Substitutions in a minibinder against an archaeal FMN reductase-like protein

The target is an NADPH-dependent FMN reductase-like domain-containing protein from Archaea.

Target sequence: MHFLLLIGSTRDGRKTVHAAEFLEEKLKEAGHQPEIFDLKEKEIPFLNNRTYSDEGEAPENAKLLSEKIRETDCLVIITPEYNHSIPGVLKNALDHLYPEYDNKPFSYITTSAGGFGGVRGLSHLHDITLAVNGKPGPNLPISGIRDVFSADGELQDESYRSRVEDYIKDVEEHVEELN

Starting binder sequence: HDRRRSRRIRRDRENLEEILRDIVDELRDGNDPITEEEIRRILRALTRNPALADEFFERAARELREYR

Structure prediction before any mutation:
């Protein structure tokens, strides 16, 4: 299956990129075709014209995100929690699109430096997913992200190896049940 | 019950156990106060199994009352 891994943070020193890269590695090992869409590299300006609007040209990276979401079997959102919610850059990117989400399988990895593994932001992501008629799926919360991955992105908490493998199986089943 | 449902329940339970430990730690440290309503939202975000969510909510609510 094809998985689009949307990284929802752009802050310098962000650790969420390590979770995305680890998931990418494990999805490849499981025989899937993951693709990372990194909002730090593929900047999307503040919303003015949506991808389906006729009133102006949508930004190039919003059009690219639209294409990738339409083509993918599952949108995986990998994001830290900022101020009990999702990062503004992620919300802005999501707001450029709408028809692409219809019946799209969603899944999530949410992270935090402290406790709760970003699940307060997850609550907001669930509401967003339902509002755009997406199909919400599994989440993997990662508390204490600085202790889970090294600065170089190596897994330091080995309990997450099997948890990511189980998460992948649950995401596979989520996508299969929706077909 | 099929094997897919059992795996989802087990994974959800593992996630919920981690979050419950985080709740207890925050109550003891007092660094990030949490309310019963916030706990309810967190638990509902981690599982669609109502019985499991109720189980963990009752455990968390007991911890919250003990630290008041």
């Amino acid at each position: 299956m094809h998985f689009l891994l949307l990284i929802g943070s752009t802050r310098d020193g962000r650790k969420t990129v390590h979770a995305a890269e680890f998931l990418e590695e494990k999805l490849k090992e499981a025989g899937h075709q993951p693709e990372i869409f990194d909002l730090k590299e593929k900047e999307i300006p503040f919303l003015n014209n949506r991808t389906y609007s006729d009133e102006g040209e949508a930004p190039e990276n919003a059009k690219l995100l639209s294409e990738k979401i339409r083509e993918t079997d599952c949108l995986v959102i990998i994001t830290p929690e900022y101020n009990h919610s999702i990062p503004g850059v992620l919300k802005n990117a999501l707001d450029h699109l709408y028809p692409e989400y219809d019946n799209k399988p969603f899944s999530y990895i949410t992270t935090s430096a402290g406790g709760f593994g970003g699940v307060r932001g997850l609550s907001h992501l669930h509401d967003i997913t339902l509002a755009v008629n997406g199909k919400p799926g599994p989440n993997l919360p990662i508390s204490g992200i600085r202790d889970v991955f090294s600065a170089d992105g190596e897994l330091q908490d080995e309990s997450y190896r099997s948890r990511v493998e189980d998460y992948i199986k649950d995401v596979e089943e989520h996508v299969e049940e929706l077909n | 019950h099929d094997r897919r449902r059992s795996r989802r329940i087990r994974r959800d339970r593992e996630n919920l156990e981690e979050i419950l430990r985080d709740i207890v730690d925050e109550l003891r440290d007092g660094n990030d106060p949490i309310t019963e309503e916030e706990i309810r939202r967190i638990l509902r975000a981690l599982t669609r199994n109502p019985a499991l969510a109720d189980e963990f909510f009752e455990r968390a609510a007991r911890e919250l009352r003990e630290y008041r």

All structures and binding outcomes here are in silico predictions, judged by how a model scores the interface, and none is measured.

The first variant changes the binder by R11Y, I19D, I34K and I42V, and is predicted to weaken binding. The model cannot place it reliably on the target. In the starting design, R11 in helix 1 forms a salt bridge with the target's D170. I19 in the same helix and I34 in the loop both rest on the target's F116, while I42 in helix 2 meets the target's V119 and R120. Putting two charges beside an aromatic ring is a plausible cost, though the four effects cannot be separated.

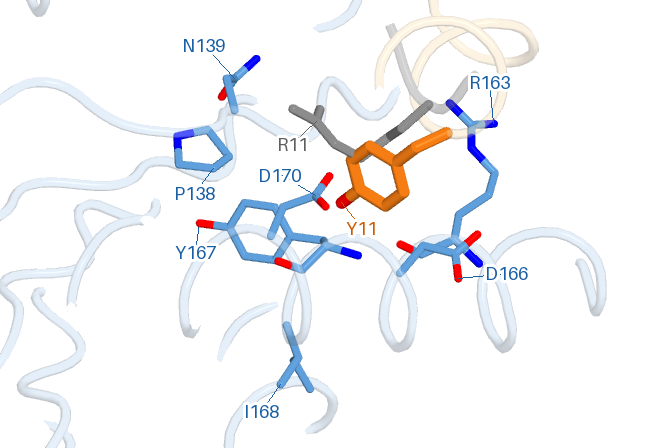
R11Y overlaid on the parent's pose near target N139, Y167 and D170, with the old side chain gray, the new one orange and target residues blue. The close-ups each come from a single predicted structure, whose polar contacts are dashed; only those that persist from model to model count as bonds in the text.

R8Y, E38F, A45F and L46V together come out behind in the prediction, also without a dependable pose. The first two remove charges that pair with the target, R8 with E173 and E177, and E38 with R120. The others reshape the face of helix 2, where A45 touches target L122 and L46 touches target V119 and P141. Lost salt bridges or a poorer fit could be responsible.

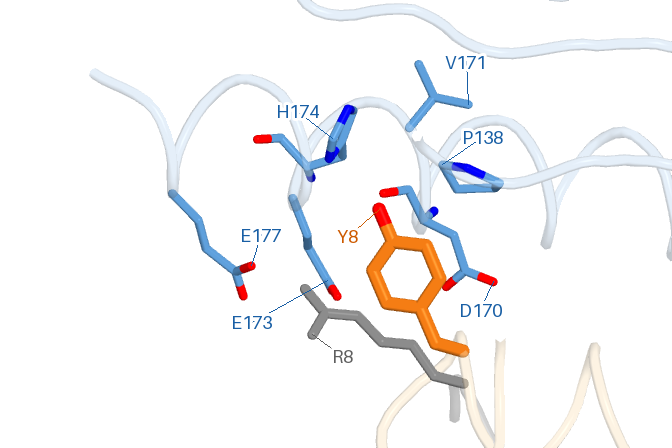
R8Y overlaid on the parent's pose near target D170, E173 and E177.

A variant with R7M, E18I, I34V and E38R is inferior by the score, and its placement is uncertain. It gives up the salt bridges from R7 to target D170 and E173, and from E18 to target R163, along with E18's hydrogen bond to target Y160. It also shortens a side chain touching target F116 and puts a positive charge where E38 paired with target R120, which may cause repulsion.

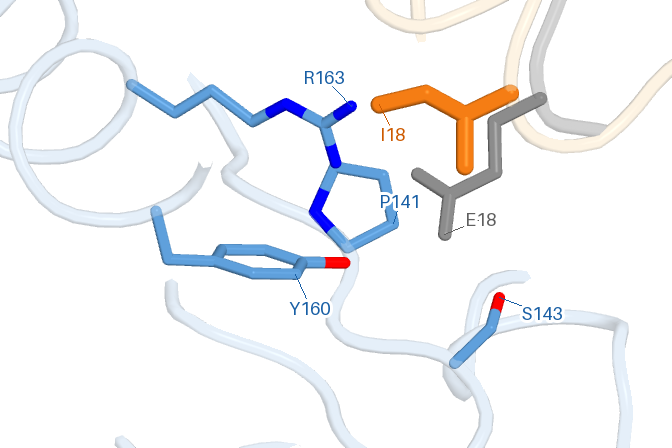
E18I with target S143, Y160 and R163.

The combination of R4S, R11H, E14A and A45V is predicted to strengthen binding and becomes the parent. S4 hydrogen-bonds to target E173, which R4 only lay against. H11 trades the salt bridge with target D170 for a hydrogen bond to the backbone of target N139 and packing against L140 and Y167. A14 removes a negative charge near target D166 and touches target R163, while the binder's R10 gains a salt bridge to D166. V45 extends its reach from target L122 to S123 and H126. Relieved repulsion and fuller packing may both help, but no single substitution can take the credit.

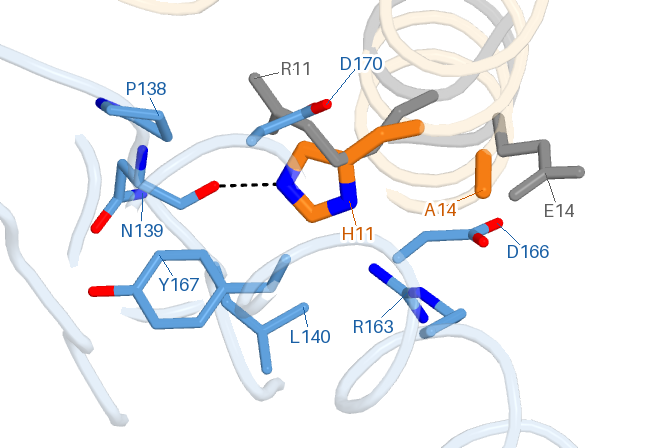
R11H and E14A among target N139, L140, R163, D166 and Y167.

On this parent, R7K, R8E, E38Q and L46S are predicted to diminish binding. K7 only grazes the target's D170 and E173, which arginine held in salt bridges, and E8 loses the bridge to E173. Q38 has no lasting contact, though E38 had little in this parent. S46 gives up leucine's packing on target V119 and P141. Elsewhere, the binder's I23 and E26 leave target F116, and R10 loses target D166. A charge reversal beside an acidic helix and a polar residue at a nonpolar contact are likely liabilities.

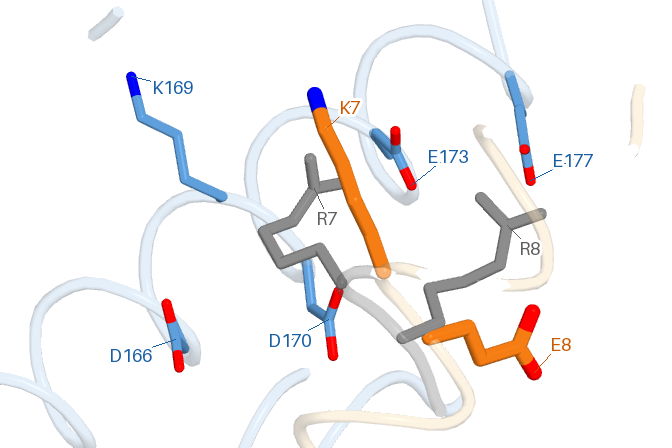
R7K and R8E facing target D166, D170, E173 and E177.

With R7Q, R8H, A14L and E38M, the binder falls far behind in the prediction and has no trustworthy pose. Glutamine and mostly neutral histidine are poor stand-ins for the arginines that pair with target D170 and E173. Leucine may also fit differently from alanine against target R163, while M38 replaces a residue that only brushes the target.

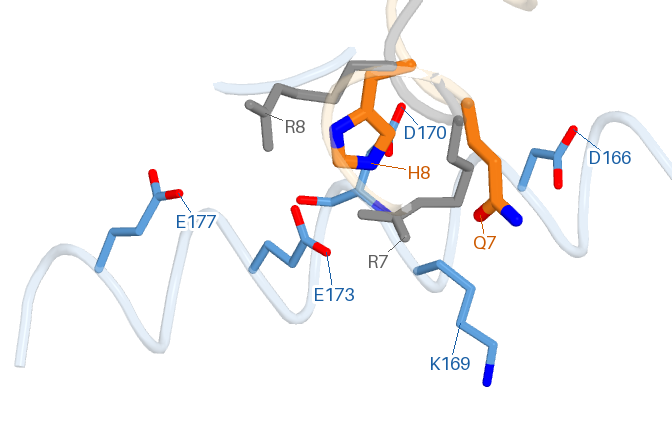
R7Q and R8H overlaid on the parent's pose near target D166, D170 and E173.

H11Q, A14W, I23L and E26L are jointly predicted to weaken binding. Q11 hydrogen-bonds to the backbone of target R163 instead of N139, and lacks histidine's packing against L140 and Y167. W14 touches target S159 as well as R163, and both leucines keep contact with target F116. The loss of the histidine's contacts is one possible explanation.

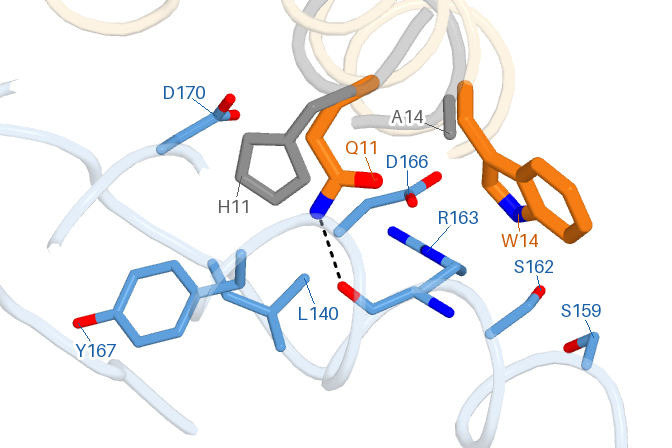
H11Q and A14W near target L140, S159, R163 and Y167.

The single substitution E18D, in helix 1, is predicted to boost binding greatly and is carried forward. Aspartate keeps the hydrogen bond to target Y160 and the salt bridge to target R163, but drops glutamate's contacts with target S143. The contacts alone do not explain so large a gain. Perhaps the shorter acid reaches its two partners with less strain.

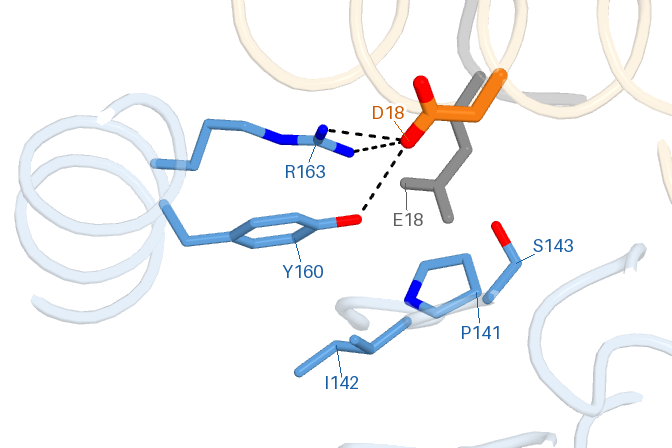
E18D beside target S143, Y160 and R163.

R10Y alone is far inferior by the score, and the model finds no convincing placement for it. In the parent, R10 extends from helix 1 to form a salt bridge with target D166. Tyrosine has no positive charge to offer, so the result suggests that this pairing matters, although the ring's shape may contribute.

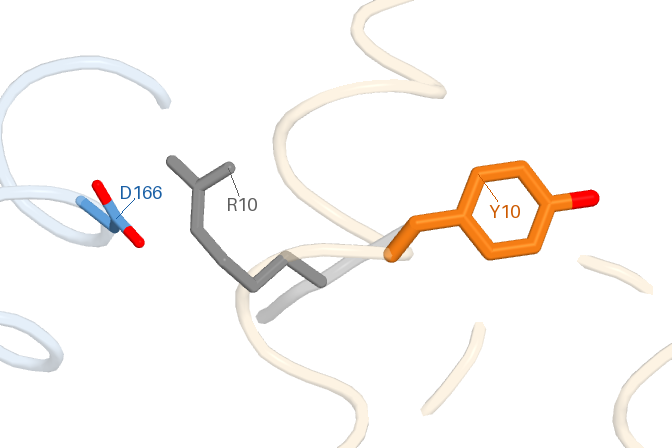
R10Y overlaid on the parent's pose near target D166.

I19F comes out ahead in the prediction and joins the parent. Phenylalanine touches the same target residues as isoleucine, F116 and V119, and its larger ring may cover this nonpolar patch more fully. Other binder residues adjust as well: N15 gains a hydrogen bond to target N139, D32 gains a hydrogen bond to target H84 and a salt bridge to R120, and L46 loses contact with target V119.

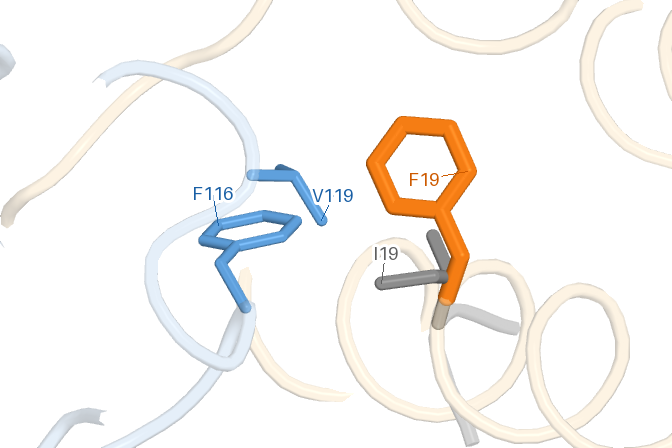
I19F against target F116 and V119.

A61V leaves predicted binding about the same and is not kept. Neither side chain at this helix 3 position holds a contact with the target. A new hydrogen bond from the binder's R48 to the backbone of target P136 brings no evident benefit.

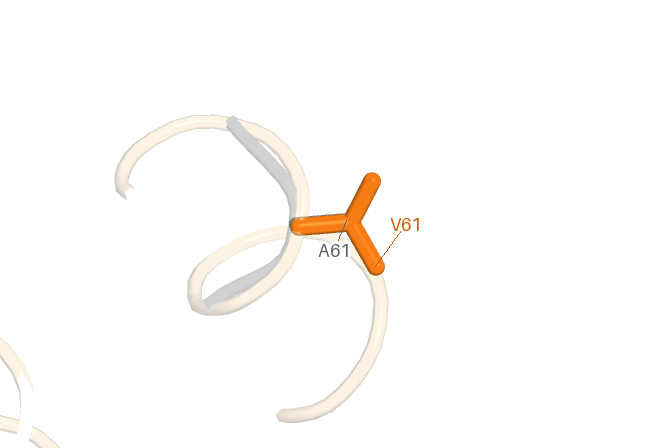
A61V, with no target residue close enough to be drawn.

R8K is roughly level with the parent by the score, so arginine stays. Lysine preserves the salt bridge to target E173 and adds one to E177. Either positive side chain appears to serve here.

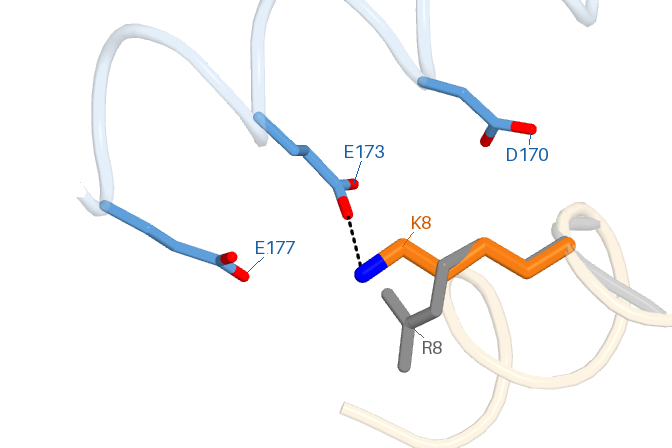
R8K near target D170, E173 and E177.

Together, R7N, H11W, P33L and I34D are predicted to diminish binding sharply, and the pose becomes unreliable. N7 cannot make arginine's salt bridges to target D170 and E173, and W11 may be too large for histidine's place by target N139, L140 and Y167. In the loop, P33L alters a residue whose backbone hydrogen-bonds to target R120, and I34D puts a charge at a contact with target F116. Any of these could contribute.

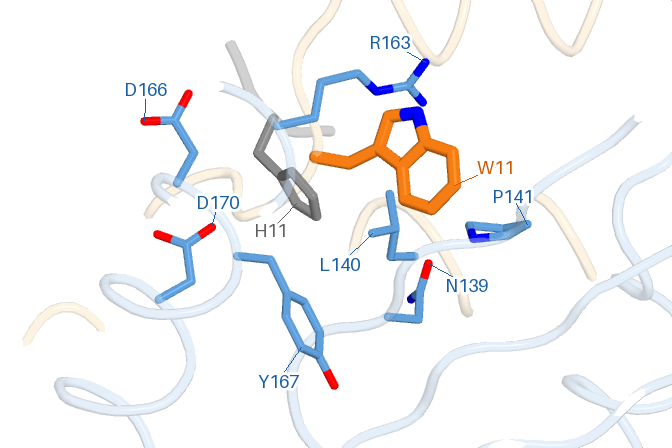
H11W overlaid on the parent's pose near target N139, L140 and Y167.

A variant carrying R10Q, D18W, E26L and D32Q comes out far behind in the prediction. Q10 loses the salt bridge to target D166, and Q32 loses both target H84 and R120. W18 lies against target R163 but has neither the salt bridge nor the hydrogen bond to target Y160. L26 still touches target F116. The loss of charge pairs across the interface is a likely cause, consistent with R10Y.

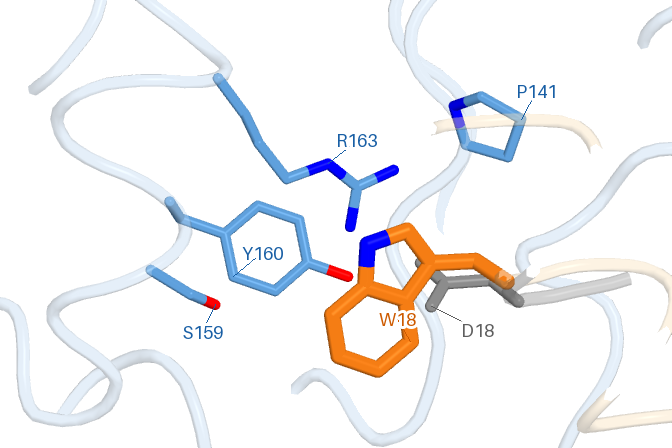
D18W near target P141, Y160 and R163.

D25S makes no appreciable difference to predicted binding and is left out. Although it lies in helix 1, neither aspartate nor serine here stays in contact with the target.

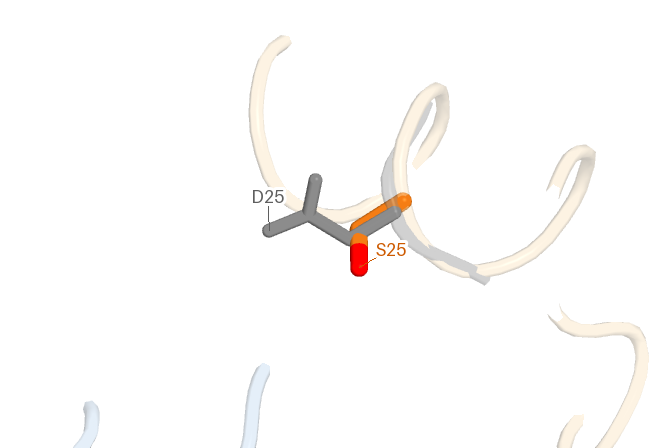
D25S, with no target residue near enough to show.

R10N, H11Y, E38W and L46D are predicted to weaken binding greatly, leaving no credible pose. They remove the charges that pair with target D166 and R120, replace the histidine that bonds to the backbone of target N139, and put an acid where leucine meets target P141. The effects are inseparable, though every replacement tried for R10 has accompanied a large predicted loss.

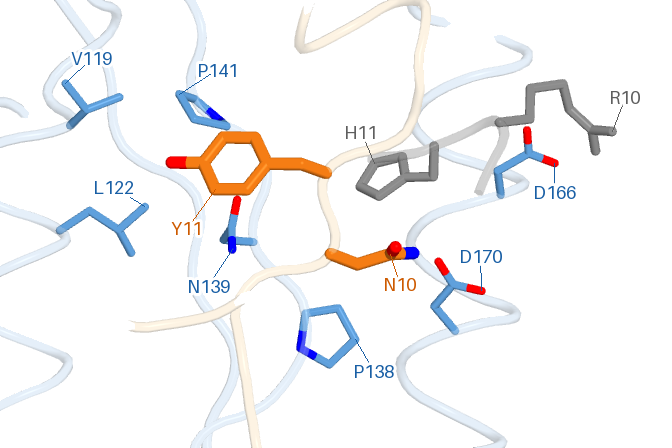
H11Y and R10N overlaid on the parent's pose near target N139, D166 and D170.

The best design overall carries R4S, R11H, E14A, E18D, I19F and A45V. It is far superior to the start by the score, and its interface is modelled with confidence.

Final binder sequence: HDRSRSRRIRHDRANLEDFLRDIVDELRDGNDPITEEEIRRILRVLTRNPALADEFFERAARELREYR

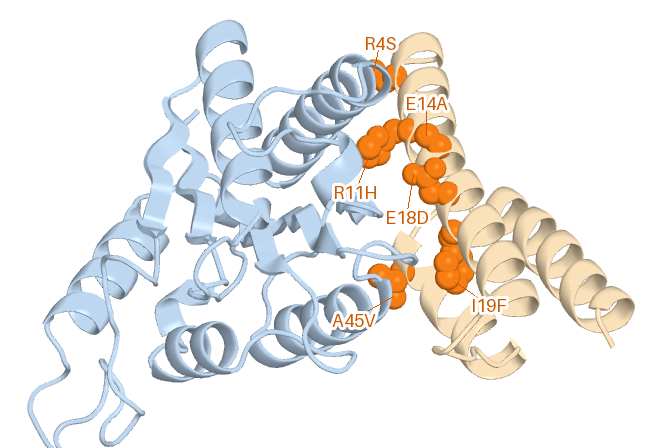
The final complex, with the target pale blue, the binder pale orange and the side chains that differ from the start as orange spheres.

The predictions favor positive side chains along the start of binder helix 1, facing the target's acidic D166, D170 and E173: arginine at 7 and 10, and arginine or lysine at 8. They favor a short acid at 18 for target Y160 and R163, and phenylalanine at 19 for target F116 and V119. The evidence is clearest at 10, 18 and 19, where single substitutions change the outcome. S4, H11, A14 and V45 are favored as a group, with the histidine sitting against target N139, L140 and Y167.

The rest of the modelled interface rests on binder N15 and D22 hydrogen-bonding to target N139 and S143, on the acids D32 and E38 pairing with target R120, and on nonpolar I23, I34, I42 and L46 covering target F116, V119 and P141. Binder positions 25 and 61 are indifferent to the changes tried. Largely from combined substitutions, the predictions argue against removing or reversing the paired charges, placing large aromatics at 10, 11 or 18, and putting polar or charged side chains at 19, 34 or 46.